# Mutational analysis of a minibinder against ribosomal protein uL30

The target was large ribosomal subunit protein uL30 from an Acidobacteriota bacterium.

Target sequence: MATKNKAAAGKLRIQYYRSAIGFTEGQKLIVKGLGLRKLNAIREAEDTPAIRGMVAKVPHLVRILEQ

Starting binder sequence: SSADIAASLASIRAGIAALPKKIKALKALRKRGASPDDTDDLIDIAERALVKYKSIVEKHPGDEKILKKAAKDLTTIVKDFNEEIADLEEDINS

Structure prediction before any mutation:
């Protein structure tokens, strides 16, 4: 089996890979707004400039996984 | 004010006292089967917070603005650790 988390076309796989504890409320709200609650969670999101912009604001907490 | 500084210092010292207990709880969870991926980042954050807030108290004991921010931030950090530890405990017990 290839990876079971491979993103569909037009989608991004994003991971909350480092805890937001100790960072600003704005950064925590961005993580929450991306739909990420639990540390190490992986979520499929639409590949839009808005989603990419949100991830770009918190690159130290959320990363885009390779397709 | 002098009273605000004293209150902020007391709050920071309470948080400093609480963090080793969170580290101990996280290490216990790891022994009970919690993933290192879930616990080790949190332990690192708690250890770094200890160094940071002890340094703030040592270097800025009369700076009301710095101490008020530190007190608020550390109180939030401890609350966030409590929530994460509860989530990890729920995962192990489910």
């Amino acid at each position: 089996m290839a990876t079971k988390n491979k993103a569909a076309a037009g989608k991004l796989r994003i991971q909350y890979y480092r805890s937001a504890i100790g960072f600003t409320e704005g950064q925590k709200l961005i993580v929450k707004g991306l739909g990420l609650r639990k540390l190490n969670a992986i979520r499929e999101a639409e590949d839009t400039p808005a989603i990419r912009g949100m991830v770009a604001k918190v690159p130290h907490l959320v990363r885009i996984l390779e397709q | 004010s002098s009273a605000d500084i004293a209150a902020s210092l007391a709050s920071i010292r309470a948080g400093i006292a609480a963090l080793p207990k969170k580290i101990k709880a996280l290490k216990a969870l790891r022994k009970r089967g919690a993933s290192p991926d879930d616990t080790d980042d949190l332990i690192d954050i708690a250890e770094r917070a200890l160094v940071k807030y002890k340094s703030i108290v040592e270097k800025h004991p009369g700076d009301e603005k710095i101490l008020k921010k530190a007190a608020k931030d550390l109180t939030t950090i401890v609350k966030d650790f409590n929530e994460e530890i509860a989530d990890l405990e729920e995962d192990i017990n489910s």

All structures and binding outcomes were computed, and none was measured.

## Helix 3 at target Ile21

The first variant changed binder aspartate 80 to isoleucine, phenylalanine 81 to alanine and aspartate 87 to histidine. Asp80 and Phe81 had rested against target Ile21, while Asp80 and Asp87 had formed salt bridges with target Lys28 and Arg37, respectively. It was predicted to bind far worse than the starting design, which remained the baseline. No reliable binding mode emerged, perhaps because nonpolar packing and charge pairing were removed together.

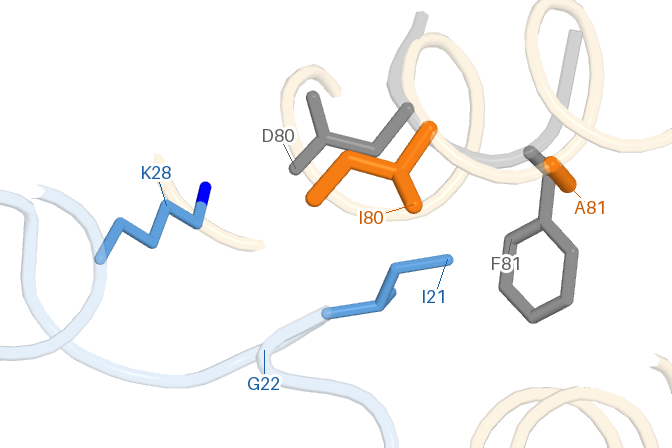
Aspartate 80 to isoleucine and phenylalanine 81 to alanine, overlaid on the earlier pose, with old side chains gray, new ones orange and target Ile21, Gly22 and Lys28 blue. Only one of the repeated predictions is pictured each time, with dashes for its possible hydrogen bonds; the text goes by what most predictions agree on, which may be fewer bonds.

## Helix 2 around target Ser19 and Leu39

The next variant changed alanine 49 to lysine, at a site without stable contacts, and aspartate 38 to alanine, replacing a hydrogen-bond partner of target Asn40. The pair was predicted to be beneficial and became the baseline. Ala38 settled against target Leu39 and Lys49 grazed target Gly22, although binder Asp37 lost its backbone hydrogen bond to Asn40. A methyl group may have suited the neighbouring leucine better than a carboxylate.

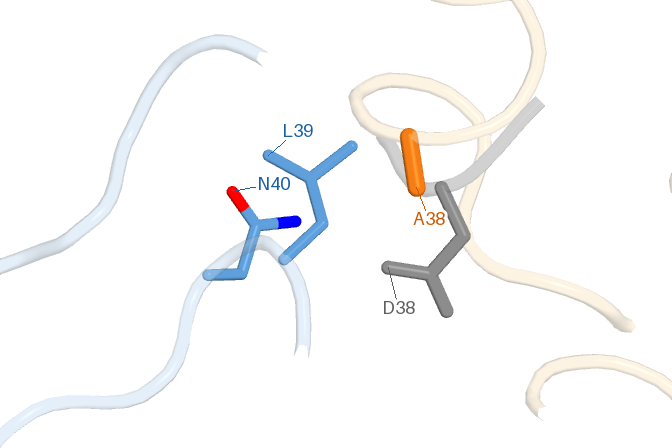
Aspartate 38 to alanine, beside target Leu39 and Asn40.

Alanine 6 to glutamate and isoleucine 66 to valine, both outside the interface, accompanied aspartate 41 to histidine. Asp41 had formed a salt bridge with target Arg18 and a hydrogen bond to the backbone of target Ser19. This combination was predicted to boost binding greatly and was carried forward. His41 kept the hydrogen bond and lay against target Arg18, Ser19 and Leu39. Binder Glu84 gained a hydrogen bond to Ser19, while Ala38 loosened from Leu39. The ring's broader packing probably contributed, although this mutation was not isolated.

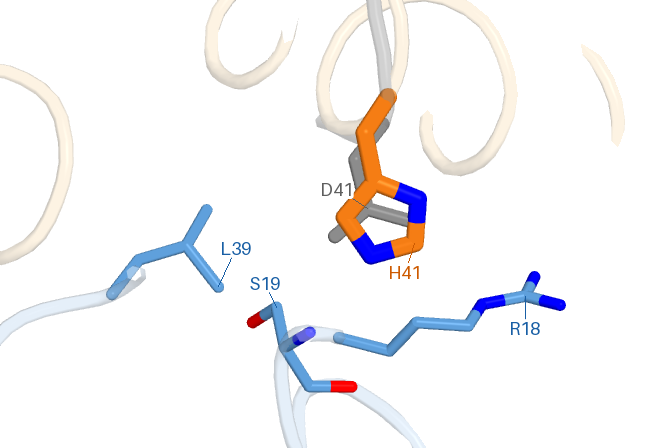
Aspartate 41 to histidine, with target Arg18, Ser19 and Leu39.

Leucine 42 to tyrosine, glutamate 90 to arginine and aspartate 91 to serine altered a contact with target Leu39 and the salt bridges to target Lys38. The variant underperformed severely in silico. Tyr42 reached target Ser19, Ile21 and Leu39, and binder Asp80 bonded to the backbone of target Gly22, but Lys38 lost its partners and Glu84 its hydrogen bond. Lost charge complementarity or crowding by tyrosine could have been responsible.

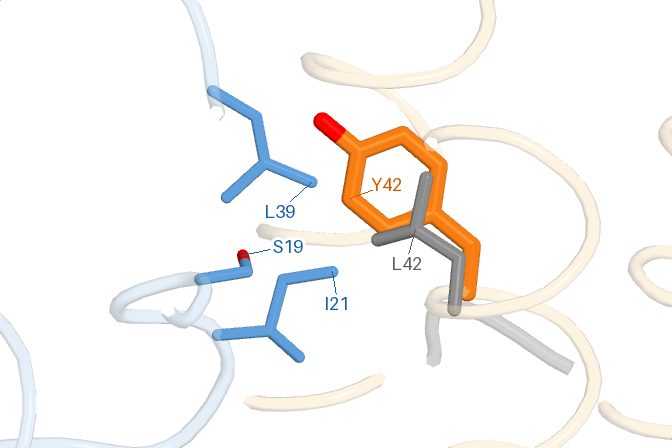
Leucine 42 to tyrosine, near target Ser19, Ile21 and Leu39.

Histidine 41 to aspartate removed the ring lying against target Arg18, Ser19 and Leu39, while proline 61 to glycine changed a noncontacting loop. Predicted binding diminished sharply. Asp41 recovered the Arg18 salt bridge but did not reach Leu39, and the Glu84 hydrogen bond disappeared. This suggested that histidine's packing outweighed the ion pair, though glycine may also have loosened the fold.

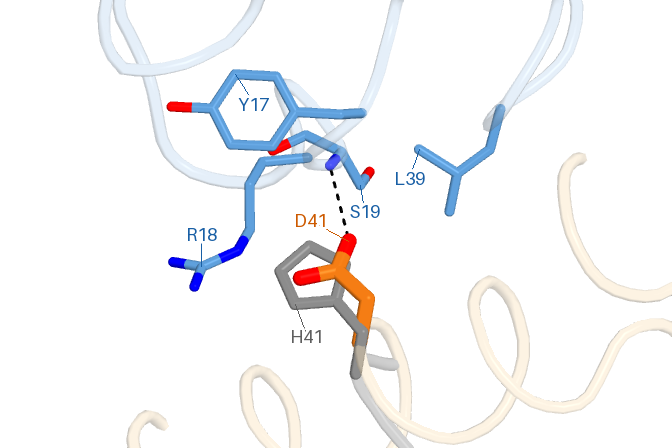
Histidine 41 to aspartate, with target Tyr17, Arg18, Ser19 and Leu39.

## Both helices around target Ile21

Aspartate 37 to valine and isoleucine 45 to asparagine replaced residues that had brushed target Asn40 and pressed against target Ile21, respectively. Together they were predicted to be strongly deleterious. Val37 remained peripheral, Asn45 only skimmed target Ser19 and Ile21, and binder Glu84, Asp87 and Glu90 lost contacts. A polar amide was probably a poor partner for Ile21.

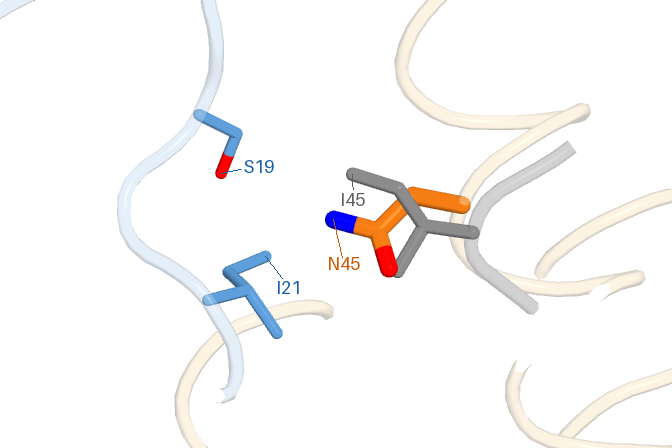
Isoleucine 45 to asparagine, beside target Ser19 and Ile21.

Isoleucine 77 to valine and phenylalanine 81 to isoleucine shortened side chains covering target Ile21 and, for Ile77, Gly22. The variant was predicted to bind worse. Val77 no longer reached Gly22, Ile81 scarcely met Ile21, and Glu84 lost its hydrogen bond, suggesting that size mattered as well as hydrophobicity.

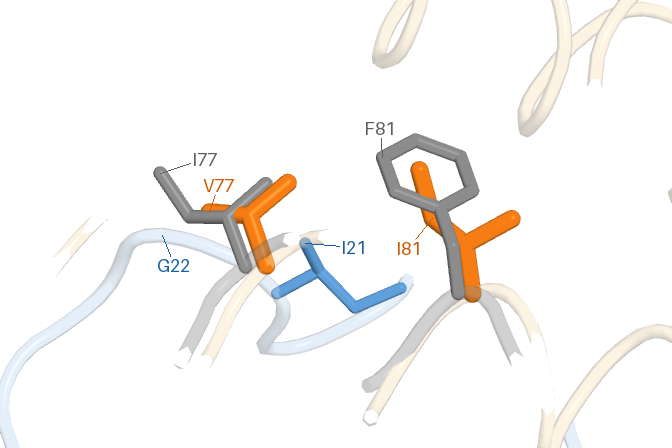
Isoleucine 77 to valine and phenylalanine 81 to isoleucine, with target Ile21 and Gly22.

Another variant combined alanine 38 to tyrosine, leucine 42 to methionine and glutamate 84 to phenylalanine. On the target, Ala38 had grazed Leu39 and Asn40, Leu42 had contacted Leu39, and Glu84 had bonded to Ser19. The variant fell far below the baseline in silico. It could not be placed reliably, so crowding by the new rings remained a conjecture.

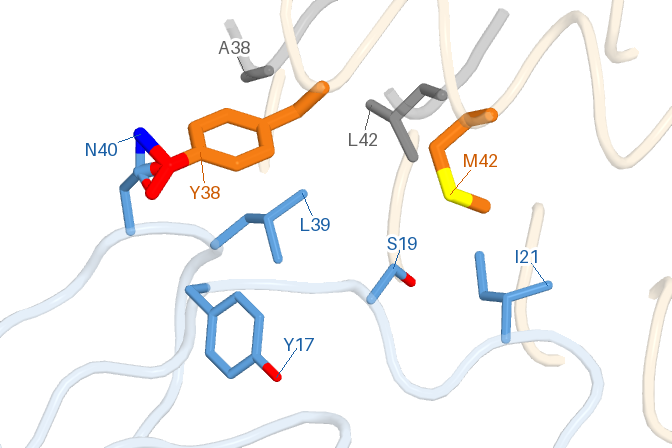
Alanine 38 to tyrosine and leucine 42 to methionine, near target Ser19, Ile21, Leu39 and Asn40.

Alanine 10 to threonine and aspartate 44 to serine involved positions without persistent target contacts. They were predicted to be neutral and were not retained. Neither new residue engaged the target, which likely explained the tolerance.

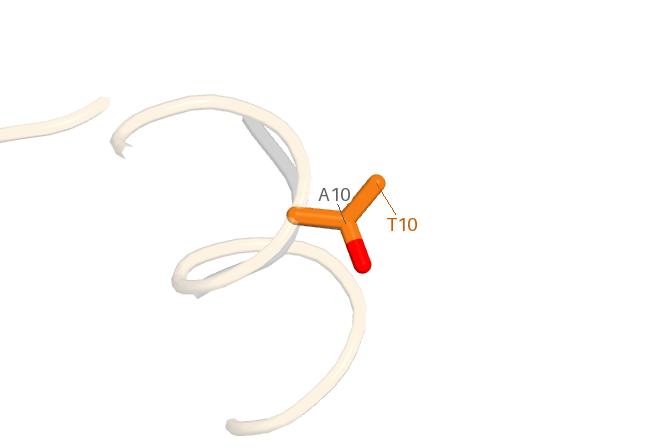
Alanine 10 to threonine, with no target residue close enough to show.

Isoleucine 77 to asparagine was paired with aspartate 87 to threonine. Ile77 had covered target Ile21 and Gly22, while Asp87 had paired with target Arg37 and leaned on Lys38. Binding was predicted to be much worse. Asn77 retained only Ile21, Thr87 retained only Lys38, and binder Glu90 lost its salt bridge. Reduced hydrophobic cover and lost charge pairing were both plausible causes.

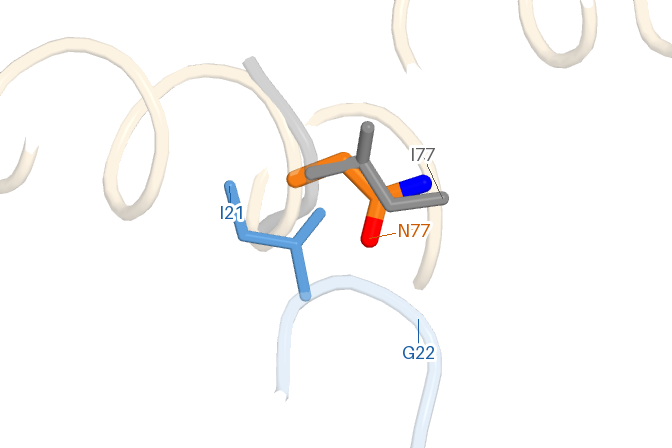
Isoleucine 77 to asparagine, beside target Ile21 and Gly22.

Lysine 49 to isoleucine changed a marginal neighbour of target Gly22, and isoleucine 77 to threonine changed a partner of both Ile21 and Gly22. This variant underperformed in silico. Ile49 brushed both residues and Thr77 merely grazed Ile21, so the added isoleucine apparently could not replace the one removed.

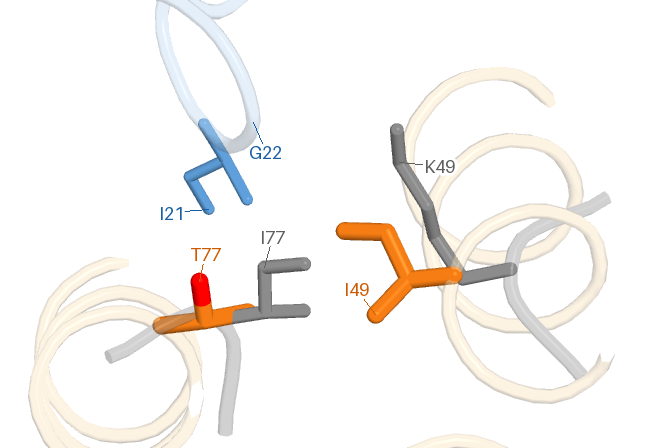
Lysine 49 to isoleucine and isoleucine 77 to threonine, with target Ile21 and Gly22.

## The acidic residues of helix 3 and the adjoining core

Aspartate 80 to methionine, glutamate 84 to glutamine and glutamate 90 to aspartate altered polar partners of target Lys28, Ser19 and Lys38, respectively. The predicted effect was neutral, and the baseline stood. Met80 lay against target Ala20, Ile21 and Lys28, Gln84 kept the Ser19 hydrogen bond while contacting Ile21, and Asp90 disengaged. Either the added packing offset the lost salt bridges, or those bridges contributed little.

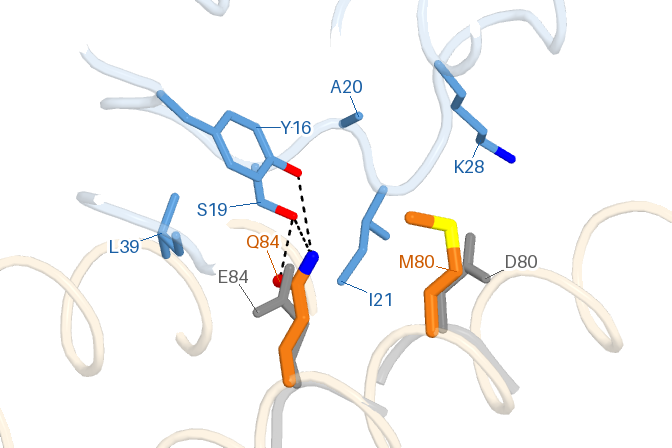
Aspartate 80 to methionine and glutamate 84 to glutamine, near target Ser19, Ala20, Ile21 and Lys28.

Histidine 41 to aspartate was then combined with aspartate 87 to glutamate. His41 had spanned target Arg18, Ser19 and Leu39, and Asp87 had engaged target Arg37 and Lys38. The mutations were predicted to diminish binding greatly. No dependable complex was obtained, but the result was consistent with a preference for histidine at position 41.

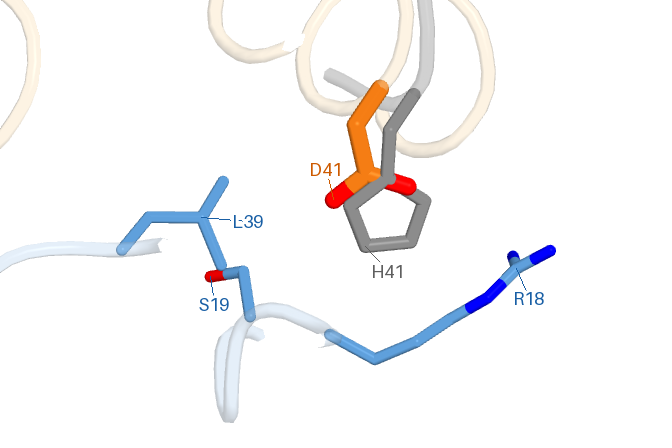
Histidine 41 to aspartate, beside target Arg18, Ser19 and Leu39.

Alanine 38 to valine enlarged a residue lightly touching target Leu39 and Asn40, while glutamate 90 to tyrosine replaced an ionic partner of target Lys38. The pair was predicted to be deleterious. Val38 contacted Leu39, but Tyr90 found no partner, and binder Ile45, Glu84 and Asp87 lost contacts. The branched valine may have disturbed the seating of the helices.

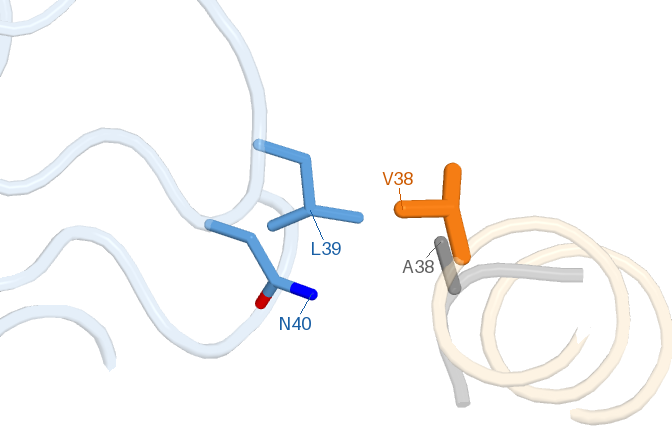
Alanine 38 to valine, with target Leu39 and Asn40.

Aspartate 80 to alanine and glutamate 84 to phenylalanine came next. Asp80 had met target Ile21 and Lys28, and Glu84 had bonded to target Ser19. In silico, the variant underperformed by a wide margin. Its placement was uncertain, possibly because a bulky ring unable to hydrogen-bond was ill suited beside Ser19.

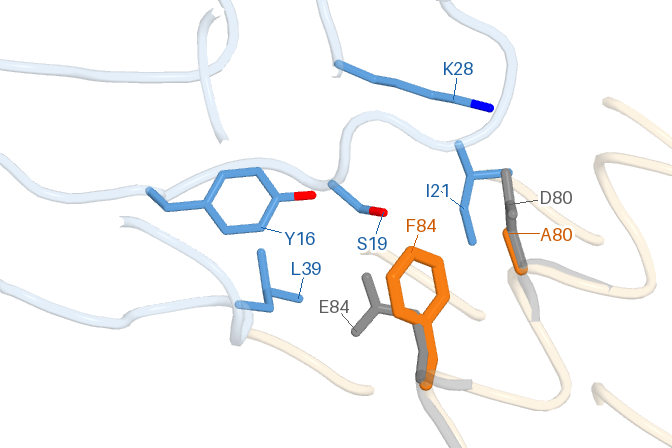
Aspartate 80 to alanine and glutamate 84 to phenylalanine, overlaid on the earlier pose near target Ser19, Ile21 and Lys28.

Alanine 38 to leucine and phenylalanine 81 to tryptophan enlarged a loose neighbour of target Leu39 and Asn40 and a close partner of target Ile21. They were predicted to be highly deleterious. No well-defined arrangement resulted, and either side chain may have exceeded the available space.

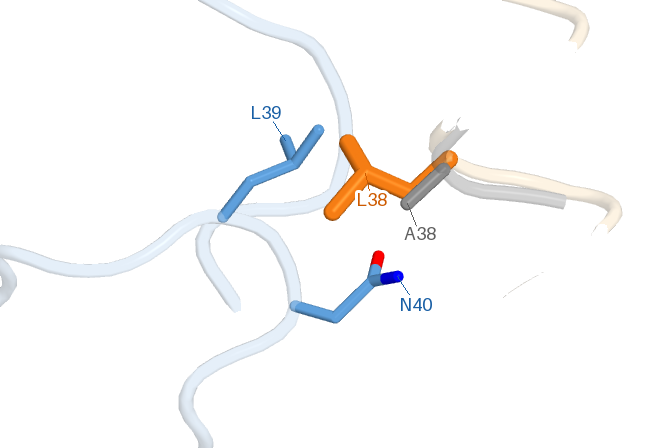
Alanine 38 to leucine, overlaid on the earlier pose beside target Leu39 and Asn40.

Lysine 49 to histidine, phenylalanine 81 to valine and glutamate 84 to valine replaced residues that had met target Gly22 (lightly), Ile21 and Ser19, respectively. The variant was predicted to bind far worse. His49 made no stable contact, and both valines only skimmed the target. The binder shifted, bringing Asp37 to target Tyr17 and His41 to target Ile21 and Phe23, while Leu42 and Ile45 lost their packing. The valines were perhaps too short to hold the original orientation.

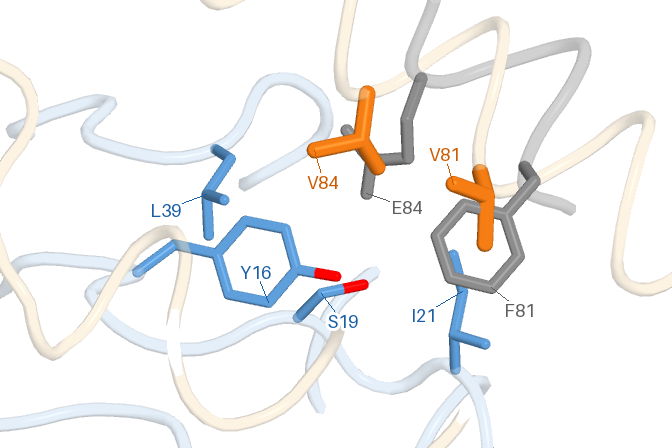
Phenylalanine 81 to valine and glutamate 84 to valine, with target Tyr16, Ser19, Ile21 and Leu39.

## The whole interface

The best design was the third variant, predicted to bind far better than the start. It carried alanine 6 to glutamate, aspartate 38 to alanine, aspartate 41 to histidine, alanine 49 to lysine and isoleucine 66 to valine.

Final binder sequence: SSADIEASLASIRAGIAALPKKIKALKALRKRGASPDATDHLIDIAERKLVKYKSIVEKHPGDEKVLKKAAKDLTTIVKDFNEEIADLEEDINS

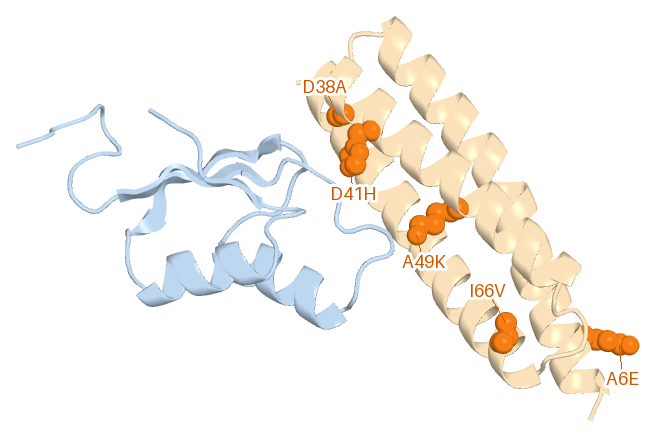
The final complex, with the target pale blue, the binder pale orange and side chains differing from the start as orange spheres.

The predictions favored hydrophobic cover of target Ile21 by binder Ile45, Ile77 and Phe81. Alongside this core they favored His41 across target Arg18, Ser19 and Leu39, Leu42 against Leu39, and a small alanine at position 38. Position 84 appeared to need a hydrogen-bonding partner for Ser19, either glutamate or glutamine. Binder Asp87 and Asp91 complemented target Arg37 and Lys38, whereas the salt bridges from positions 80 and 90 were dispensable in a variant with added packing.

Because mutations were always combined, these preferences remained inferences. With that caveat, the predictions argued against smaller or polar replacements at binder positions 45, 77 and 81, extra bulk at 38, 42 or 81, aspartate at 41, nonpolar residues at 84, and loss of the aspartates at 87 and 91.